Biochemist: The target is a DUF4878 domain-containing protein from Parasphingopyxis.

Target sequence: MKSLFKFFAPVLFAVAAACSGGGGGGPGDVVEDFNMALAEGDVDAAIEHIQPSQRDAVRPKLEMVAPMAASQLEAQGGIDSIEVTNEEISEDGNTATVSYTVTFGNGETSEDQDTLTMVDGTWYVGMEG

Starting minibinder: SPPMEREIRQKLIRLLAYMIRRQTPRLERAREEGDEEAAERARRKLEELEEVYRELVEEERRE

The predicted pose of the binder on its target:
Amino acid sequence: MKSLFKFFAPVLFAVAAACSGGGGGGPGDVVEDFNMALAEGDVDAAIEHIQPSQRDAVRPKLEMVAPMAASQLEAQGGIDSIEVTNEEISEDGNTATVSYTVTFGNGETSEDQDTLTMVDGTWYVGMEG
Amino acid sequence: SPPMEREIRQKLIRLLAYMIRRQTPRLERAREEGDEEAAERARRKLEELEEVYRELVEEERRE
Repeated sequence: MKSLFKFFAPVLFAVAAACSGGGGGGPGDVVEDFNMALAEGDVDAAIEHIQPSQRDAVRPKLEMVAPMAASQLEAQGGIDSIEVTNEEISEDGNTATVSYTVTFGNGETSEDQDTLTMVDGTWYVGMEG
Repeated sequence: SPPMEREIRQKLIRLLAYMIRRQTPRLERAREEGDEEAAERARRKLEELEEVYRELVEEERRE
């Protein structure tokens, strides 16, 4: 049987379009970018994902923690991937919970969940204080 | 200075706890193998991680 039907999942196109409608990245994209920045020890990149009103409180701690995280990840072969496994946005659209799996270069994995809040059209890690 | 939002602090605590869990078996393995340099490196990393962890947990308790 030579099944040469060329086509593949057209349903994925509709899902991809819905994901791209978020106007500056959805909560999953923000979580991925934030955790990649932490893993690279890049505090300047990471702090951009923290709401401005919290940055003075958060930056000193990121400066302590991010280099330690980067050092730990180097010993594990760096990050190979971060995969969002679940994304739940509240009914009012202002909070989100993102579950994800990190795969390291040495093949090990870690799972975590982050919460986010929407401020002026942008998703930030954490809740309003 | 203003207090750090709780969810962000708890995120950092979880990250530090993860890193501590990764360093502990490295110290144990280095000791079992008699590798004094690796044991010292693992022990110092563990001390640094635990100090920051305790500081954040203390802040959590005060709030």

Structural biologist: All structures and binding outcomes here are computed predictions, not assay results.

Biochemist: The first mutant swaps the binder's M to F at position 19 and L to F at position 56. What happens?

Structural biologist: M19, in the binder's first helix, lies against target M68, A69 and Q72; L56, in its second, meets target K61. Computed binding goes up, making this the best design so far. On the target, F19 covers A69, Q72 and L73, while F56 reaches K61, M64 and V65. Larger rings probably cover this mostly nonpolar helical surface better, though neither swap is isolated.

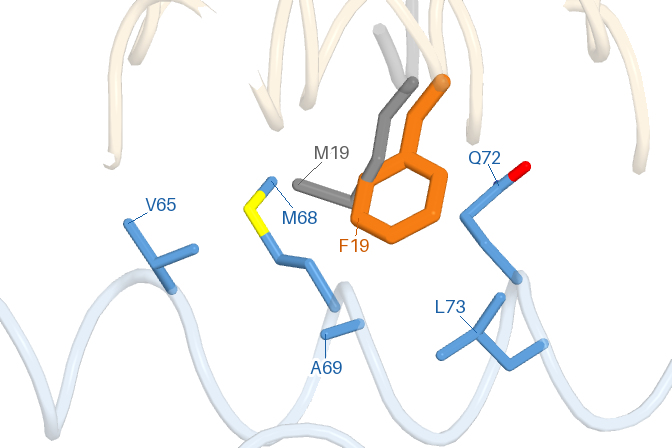
Binder M to F at position 19 near target A69, Q72 and L73, with the old side chain gray, the new orange and target residues blue. Here and below, any dashes link polar atoms that lie close in one sampled model; the text follows the consensus of the predictions, so the two can differ.

Biochemist: Next, Y to A at position 18 and F to D at position 19?

Structural biologist: Y18 hydrogen-bonds to target Q76 and rests on F104, beside F19's patch. The mutant scores below the best design so far. A18 has no stable partner and D19 keeps only Q72, suggesting that lost nonpolar contact is costly.

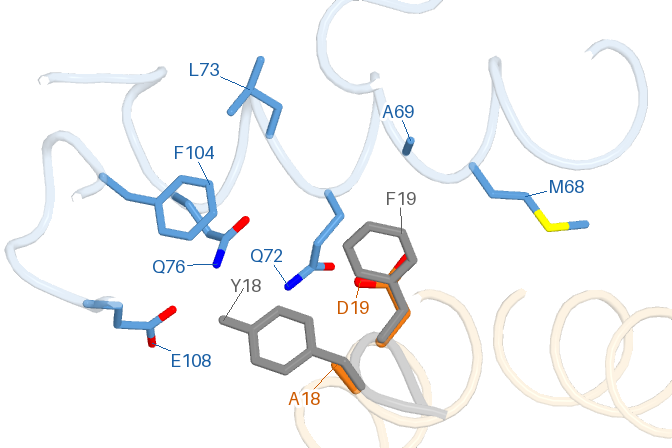
The swaps at positions 18 and 19, near target Q72, Q76 and F104.

Biochemist: What about E to S at position 7 and Q to K at position 10?

Structural biologist: E7 hydrogen-bonds to target T115 and the M127 backbone; Q10 has no steady contact. This is a predicted gain, and both swaps carry forward. S7 keeps the backbone bond and nestles against G126 and M127, while K10 stays free. A small residue may fit that loop better, and reduced negative charge may suit this acidic target.

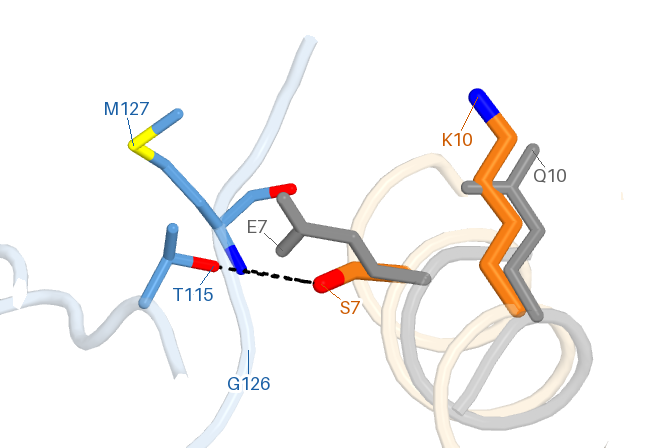
The swaps at positions 7 and 10, with target T115, G126 and M127.

Biochemist: And R to K at both positions 14 and 26?

Structural biologist: R14 forms salt bridges with target D112 and D114 and bonds to the Q113 backbone; R26 bonds to target Q72. Computed binding is about unchanged, so neither is kept. K14 retains D112 and K26 grazes A75. A positive charge at 14 may be enough.

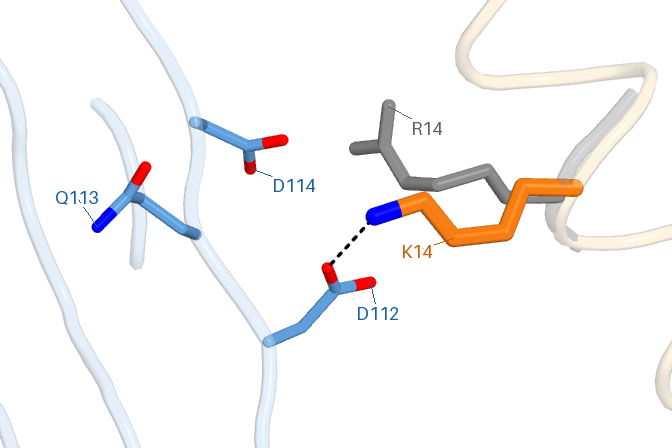
R to K at position 14, beside target D112, Q113 and D114.

Biochemist: How about E to V at position 5 and L to R at position 49?

Structural biologist: E5 touches target A57 and V58 and pairs with K61; L49 touches target M68 and Q72. The predicted effect is neutral, and both are dropped. V5 meets Q54 instead, while R49 still lies on M68 and bonds to Q72. Both sites appear adaptable.

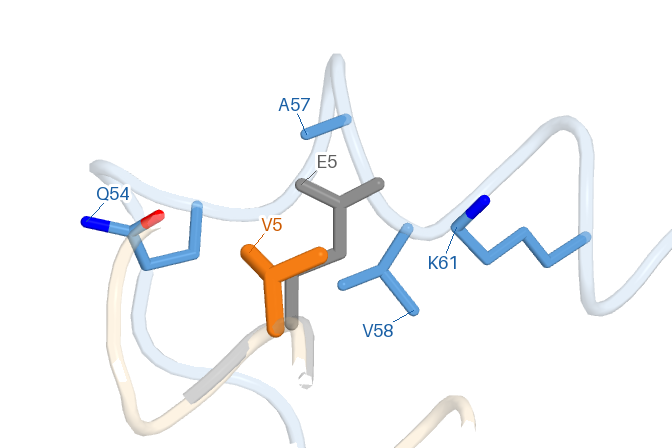
E to V at position 5, with target Q54, A57, V58 and K61.

Biochemist: Now K to S at position 11 and F to L at position 19?

Structural biologist: K11 lies against target F34, hydrogen-bonds to N35 and Y100, and pairs with D114; F19 covers target A69, Q72 and L73. A large predicted loss follows. L19 keeps those partners, but S11 only bonds to D114, so the missing lysine network is the likelier cause.

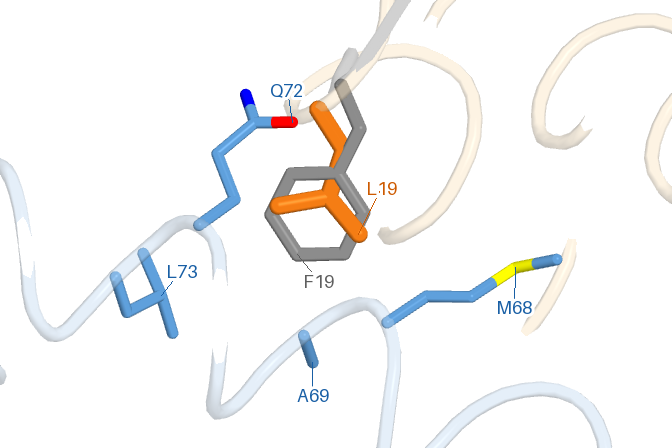
F to L at position 19, near target A69, Q72 and L73.

Biochemist: What of E to Y at position 5 and F to V at position 56?

Structural biologist: Both original residues meet target K61, with E5 also on A57 and V58, and F56 on M64 and V65. Computed binding goes down sharply. Y5 shifts toward Q51, Q54 and the loop around M127, while V56 hardly reaches K61. Valine probably leaves the nonpolar patch uncovered, though tyrosine may contribute.

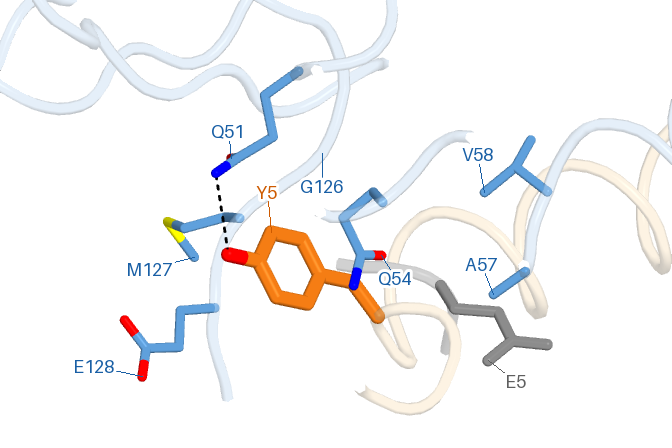
E to Y at position 5, with target Q51, Q54 and M127.

Biochemist: Then L to I at position 15 and V to L at position 52?

Structural biologist: L15 brushes target V65 and A69; V52 sits on target M64 and M68. The pair is expected to reduce affinity. I15 skims L38 and V65, and L52 adds V65, so the contacts don't explain the drop.

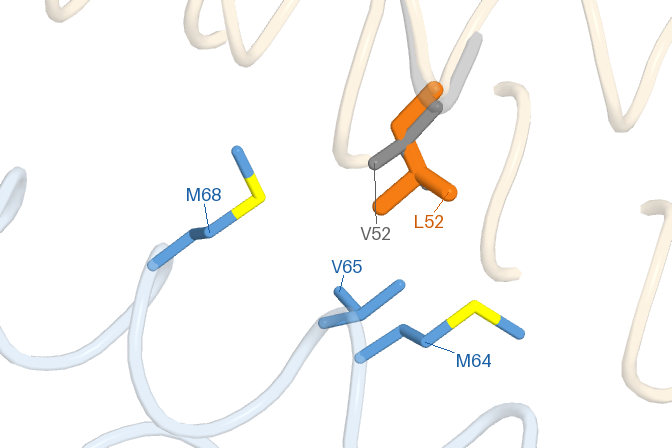
V to L at position 52, by target M64, V65 and M68.

Biochemist: Suppose we swap I to A at position 8 and L to W at position 49?

Structural biologist: I8 fits among target I50, V58 and V125, and L49 meets target M68 and Q72. This scores far below the best design so far. A8 only grazes V58 and G126; W49 keeps M68. An emptied hydrophobic pocket seems likeliest, although tryptophan's bulk could matter.

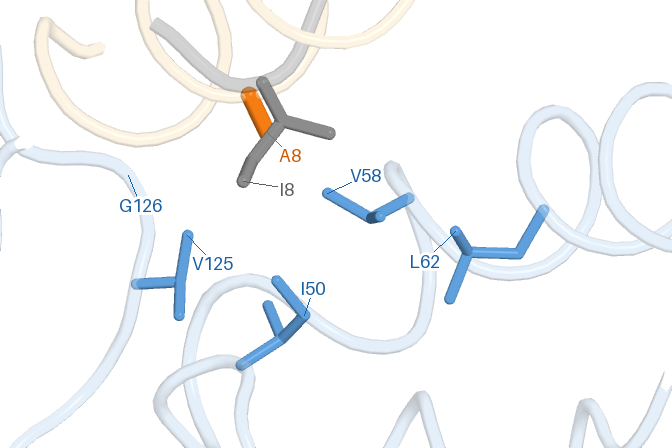
I to A at position 8, among target I50, V58 and V125.

Biochemist: And E to D at position 55 with E to N at position 59?

Structural biologist: E55 brushes target M64, and E59 forms a salt bridge with target K61. The predicted effect is strongly negative. Neither shorter side chain holds a contact, suggesting that reach and charge matter here. Both replacements also tend to weaken helices.

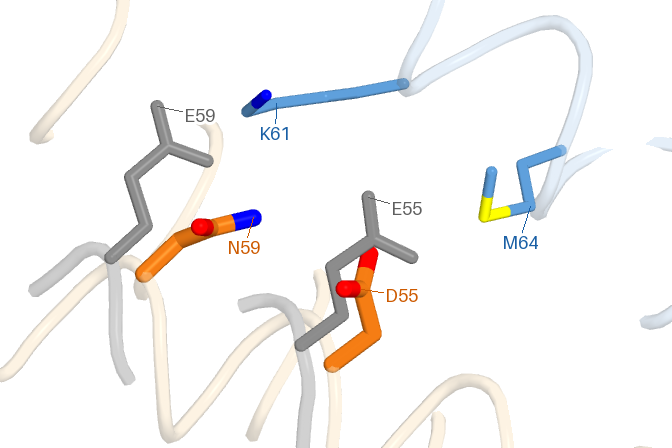
The swaps at positions 55 and 59, with target K61 and M64.

Biochemist: What about K to R at position 11 and F to Q at position 56?

Structural biologist: K11 links target F34, N35, Y100 and D114, while F56 covers target K61, M64 and V65. The predicted loss is large. No reliable bound arrangement emerges, so contacts cannot explain it. Arginine might crowd the lysine site, or glutamine might be too polar.

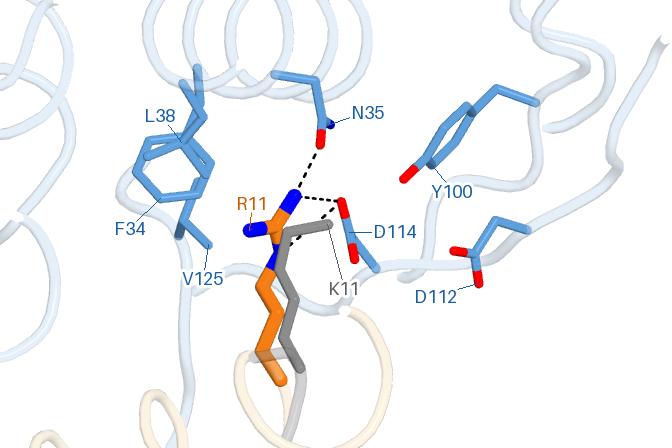
K to R at position 11, with target F34, N35, Y100 and D114.

Biochemist: Next, P to Y at position 2 and K to Y at position 11?

Structural biologist: P2, in the binder's opening loop, touches target Q54; K11 holds that same network. This is expected to reduce affinity greatly. Y2 scarcely meets Q54. Y11 contacts F34, L38 and D114 and bonds to N35, but loses the salt bridge and Y100 bond, which nonpolar contact apparently cannot replace.

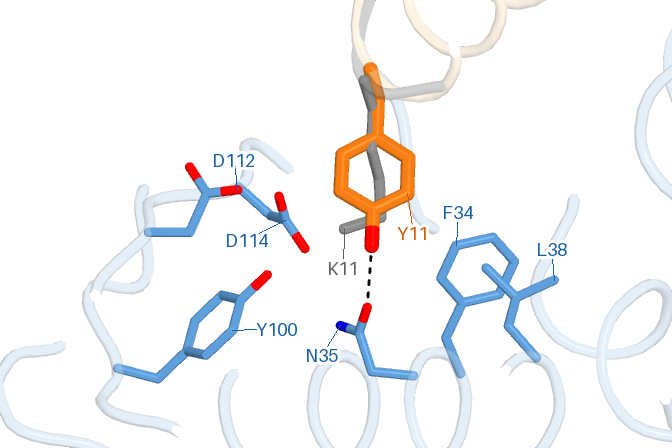
K to Y at position 11, near target F34, N35, L38 and D114.

Biochemist: How do R to N at position 9 and F to Y at position 19 fare?

Structural biologist: R9 lies against target K61 despite their like charges; F19 covers target A69, Q72 and L73. Computed binding goes down. N9 hydrogen-bonds to K61, while Y19 trades L73 for M68. The added hydroxyl may displace the ring, though either swap could be responsible.

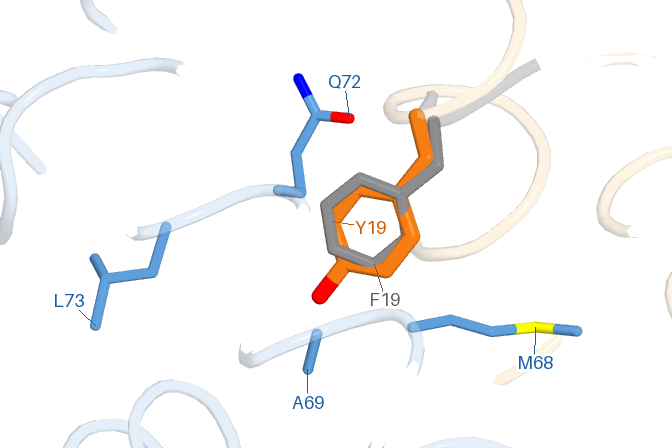
F to Y at position 19, with target M68, A69, Q72 and L73.

Biochemist: And V to W at position 52 with E to L at position 55?

Structural biologist: V52 rests on target M64 and M68, and E55 just reaches M64. The predicted effect is negative. W52 keeps the same partners and L55 has none. As with leucine at 52, extra bulk may fit poorly, but the contacts show no clear cause.

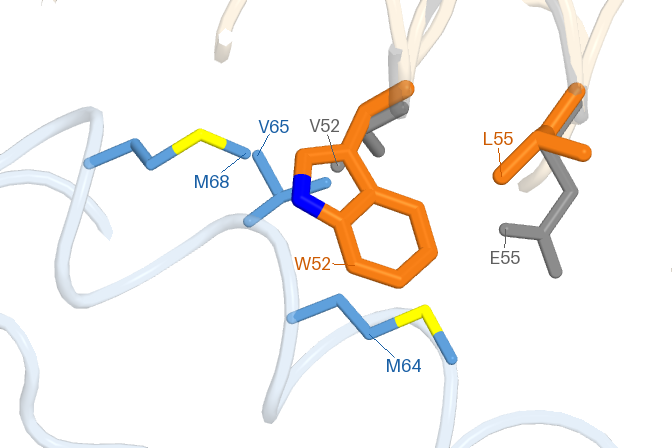
The swaps at positions 52 and 55, near target M64 and M68.

Biochemist: Now L to M at position 12 and E to Q at position 59?

Structural biologist: L12 touches target K61, L62 and V65, and E59 pairs with K61. It's a predicted loss. M12 keeps L62 and V65 but not K61, to which Q59 hydrogen-bonds. A neutral bond plausibly holds that lysine less well than a salt bridge.

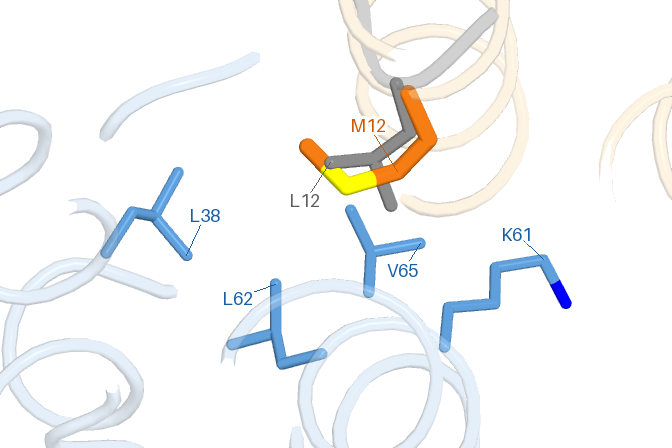
L to M at position 12, by target K61, L62 and V65.

Biochemist: What of L to I at position 16 and F to K at position 19?

Structural biologist: L16 skims target V65 and M68, near F19's patch. The mutant scores far below the best design so far. I16 settles on V65, but K19 finds no stable partner, and binder Y18 loses its bond to target Q76. Charge probably suits this patch poorly, as aspartate also suggested.

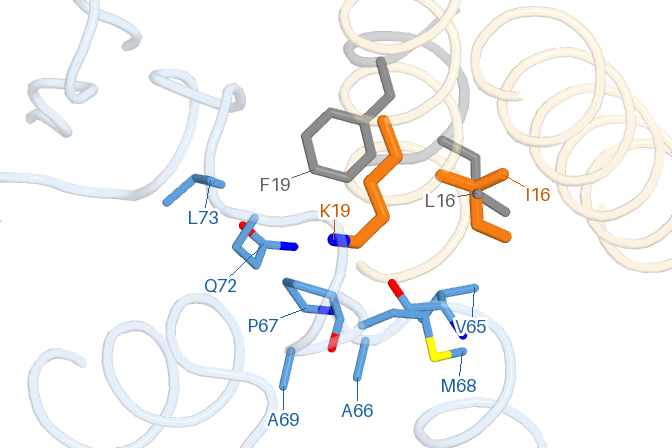
The swaps at positions 16 and 19, with target V65, A69, Q72 and L73.

Biochemist: Then R to K at position 14 and L to Y at position 16?

Structural biologist: R14 engages target D112, Q113 and D114; L16 lightly touches target V65 and M68. Computed binding goes down steeply, with no trustworthy complex to inspect. Since K14 was tolerated earlier, suspicion falls on Y16, perhaps too bulky here.

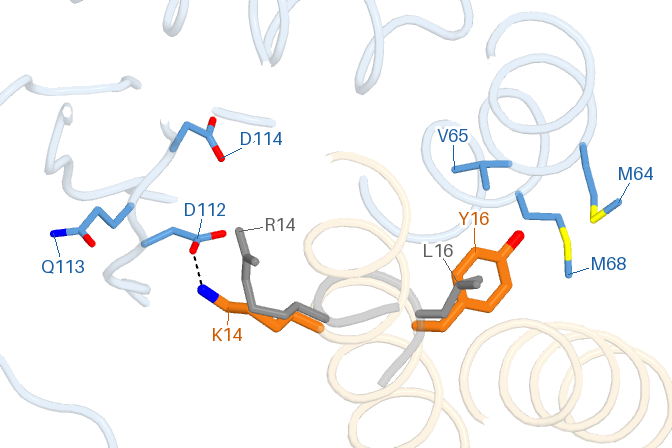
The swaps at positions 14 and 16, with target V65, M68, D112 and D114.

Biochemist: And P to S at position 2 with Y to M at position 18?

Structural biologist: P2 touches target Q54; Y18 bonds to target Q76 and lies on F104 and S110. Predicted affinity stays about level, so neither is kept. S2 hydrogen-bonds to Q54, while M18 brushes tyrosine's former partners. The ring seems dispensable, unless serine compensates.

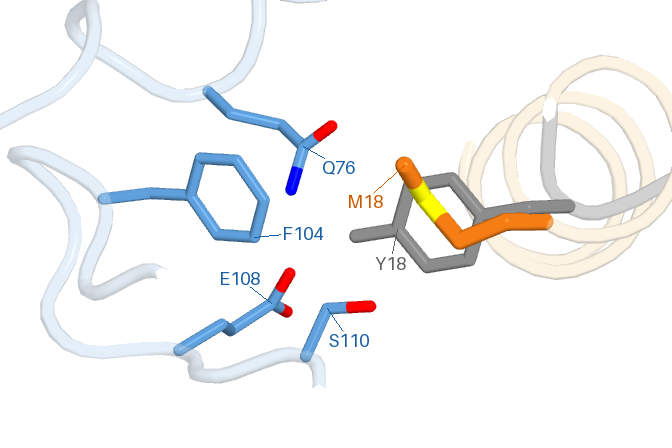
Y to M at position 18, near target Q76, F104 and S110.

Biochemist: Which design is best overall?

Structural biologist: The third mutant, carrying S7, K10, F19 and F56. It scores far above the start, with a confidently predicted interface.

Final sequence: SPPMERSIRKKLIRLLAYFIRRQTPRLERAREEGDEEAAERARRKLEELEEVYREFVEEERRE

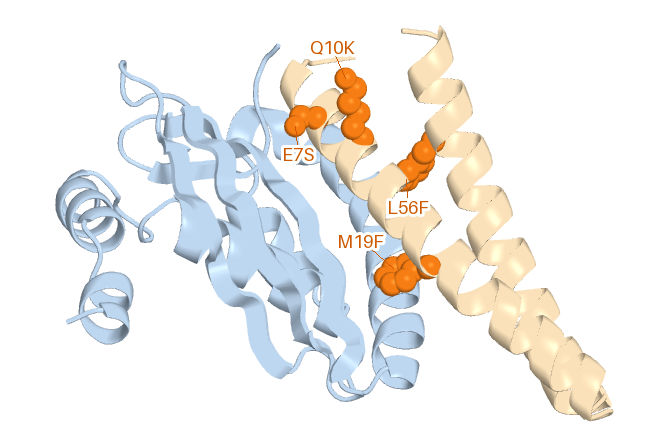
The final complex, with the target pale blue, the binder pale orange and changed side chains as orange spheres.

Biochemist: What does this target want from a binder?

Structural biologist: With swaps always paired, individual roles remain inferences. The predictions favor a hydrophobic core of binder I8 against target I50, V58 and V125, L12 against L62 and V65, and phenylalanines at 19 and 56 along the target helix from K61 to L73. Around it, they favor lysine at 11 for target N35, Y100 and D114, a positive residue at 14 for D112, and glutamate at 59 for K61. Serine at 7 with lysine at 10 also suits, while binder positions 2, 5, 18, 26 and 49 tolerate some change. They disfavor replacing K11, shrinking 8 or 56, putting charge at 19, neutralizing 59, and adding bulk at 16 or 52.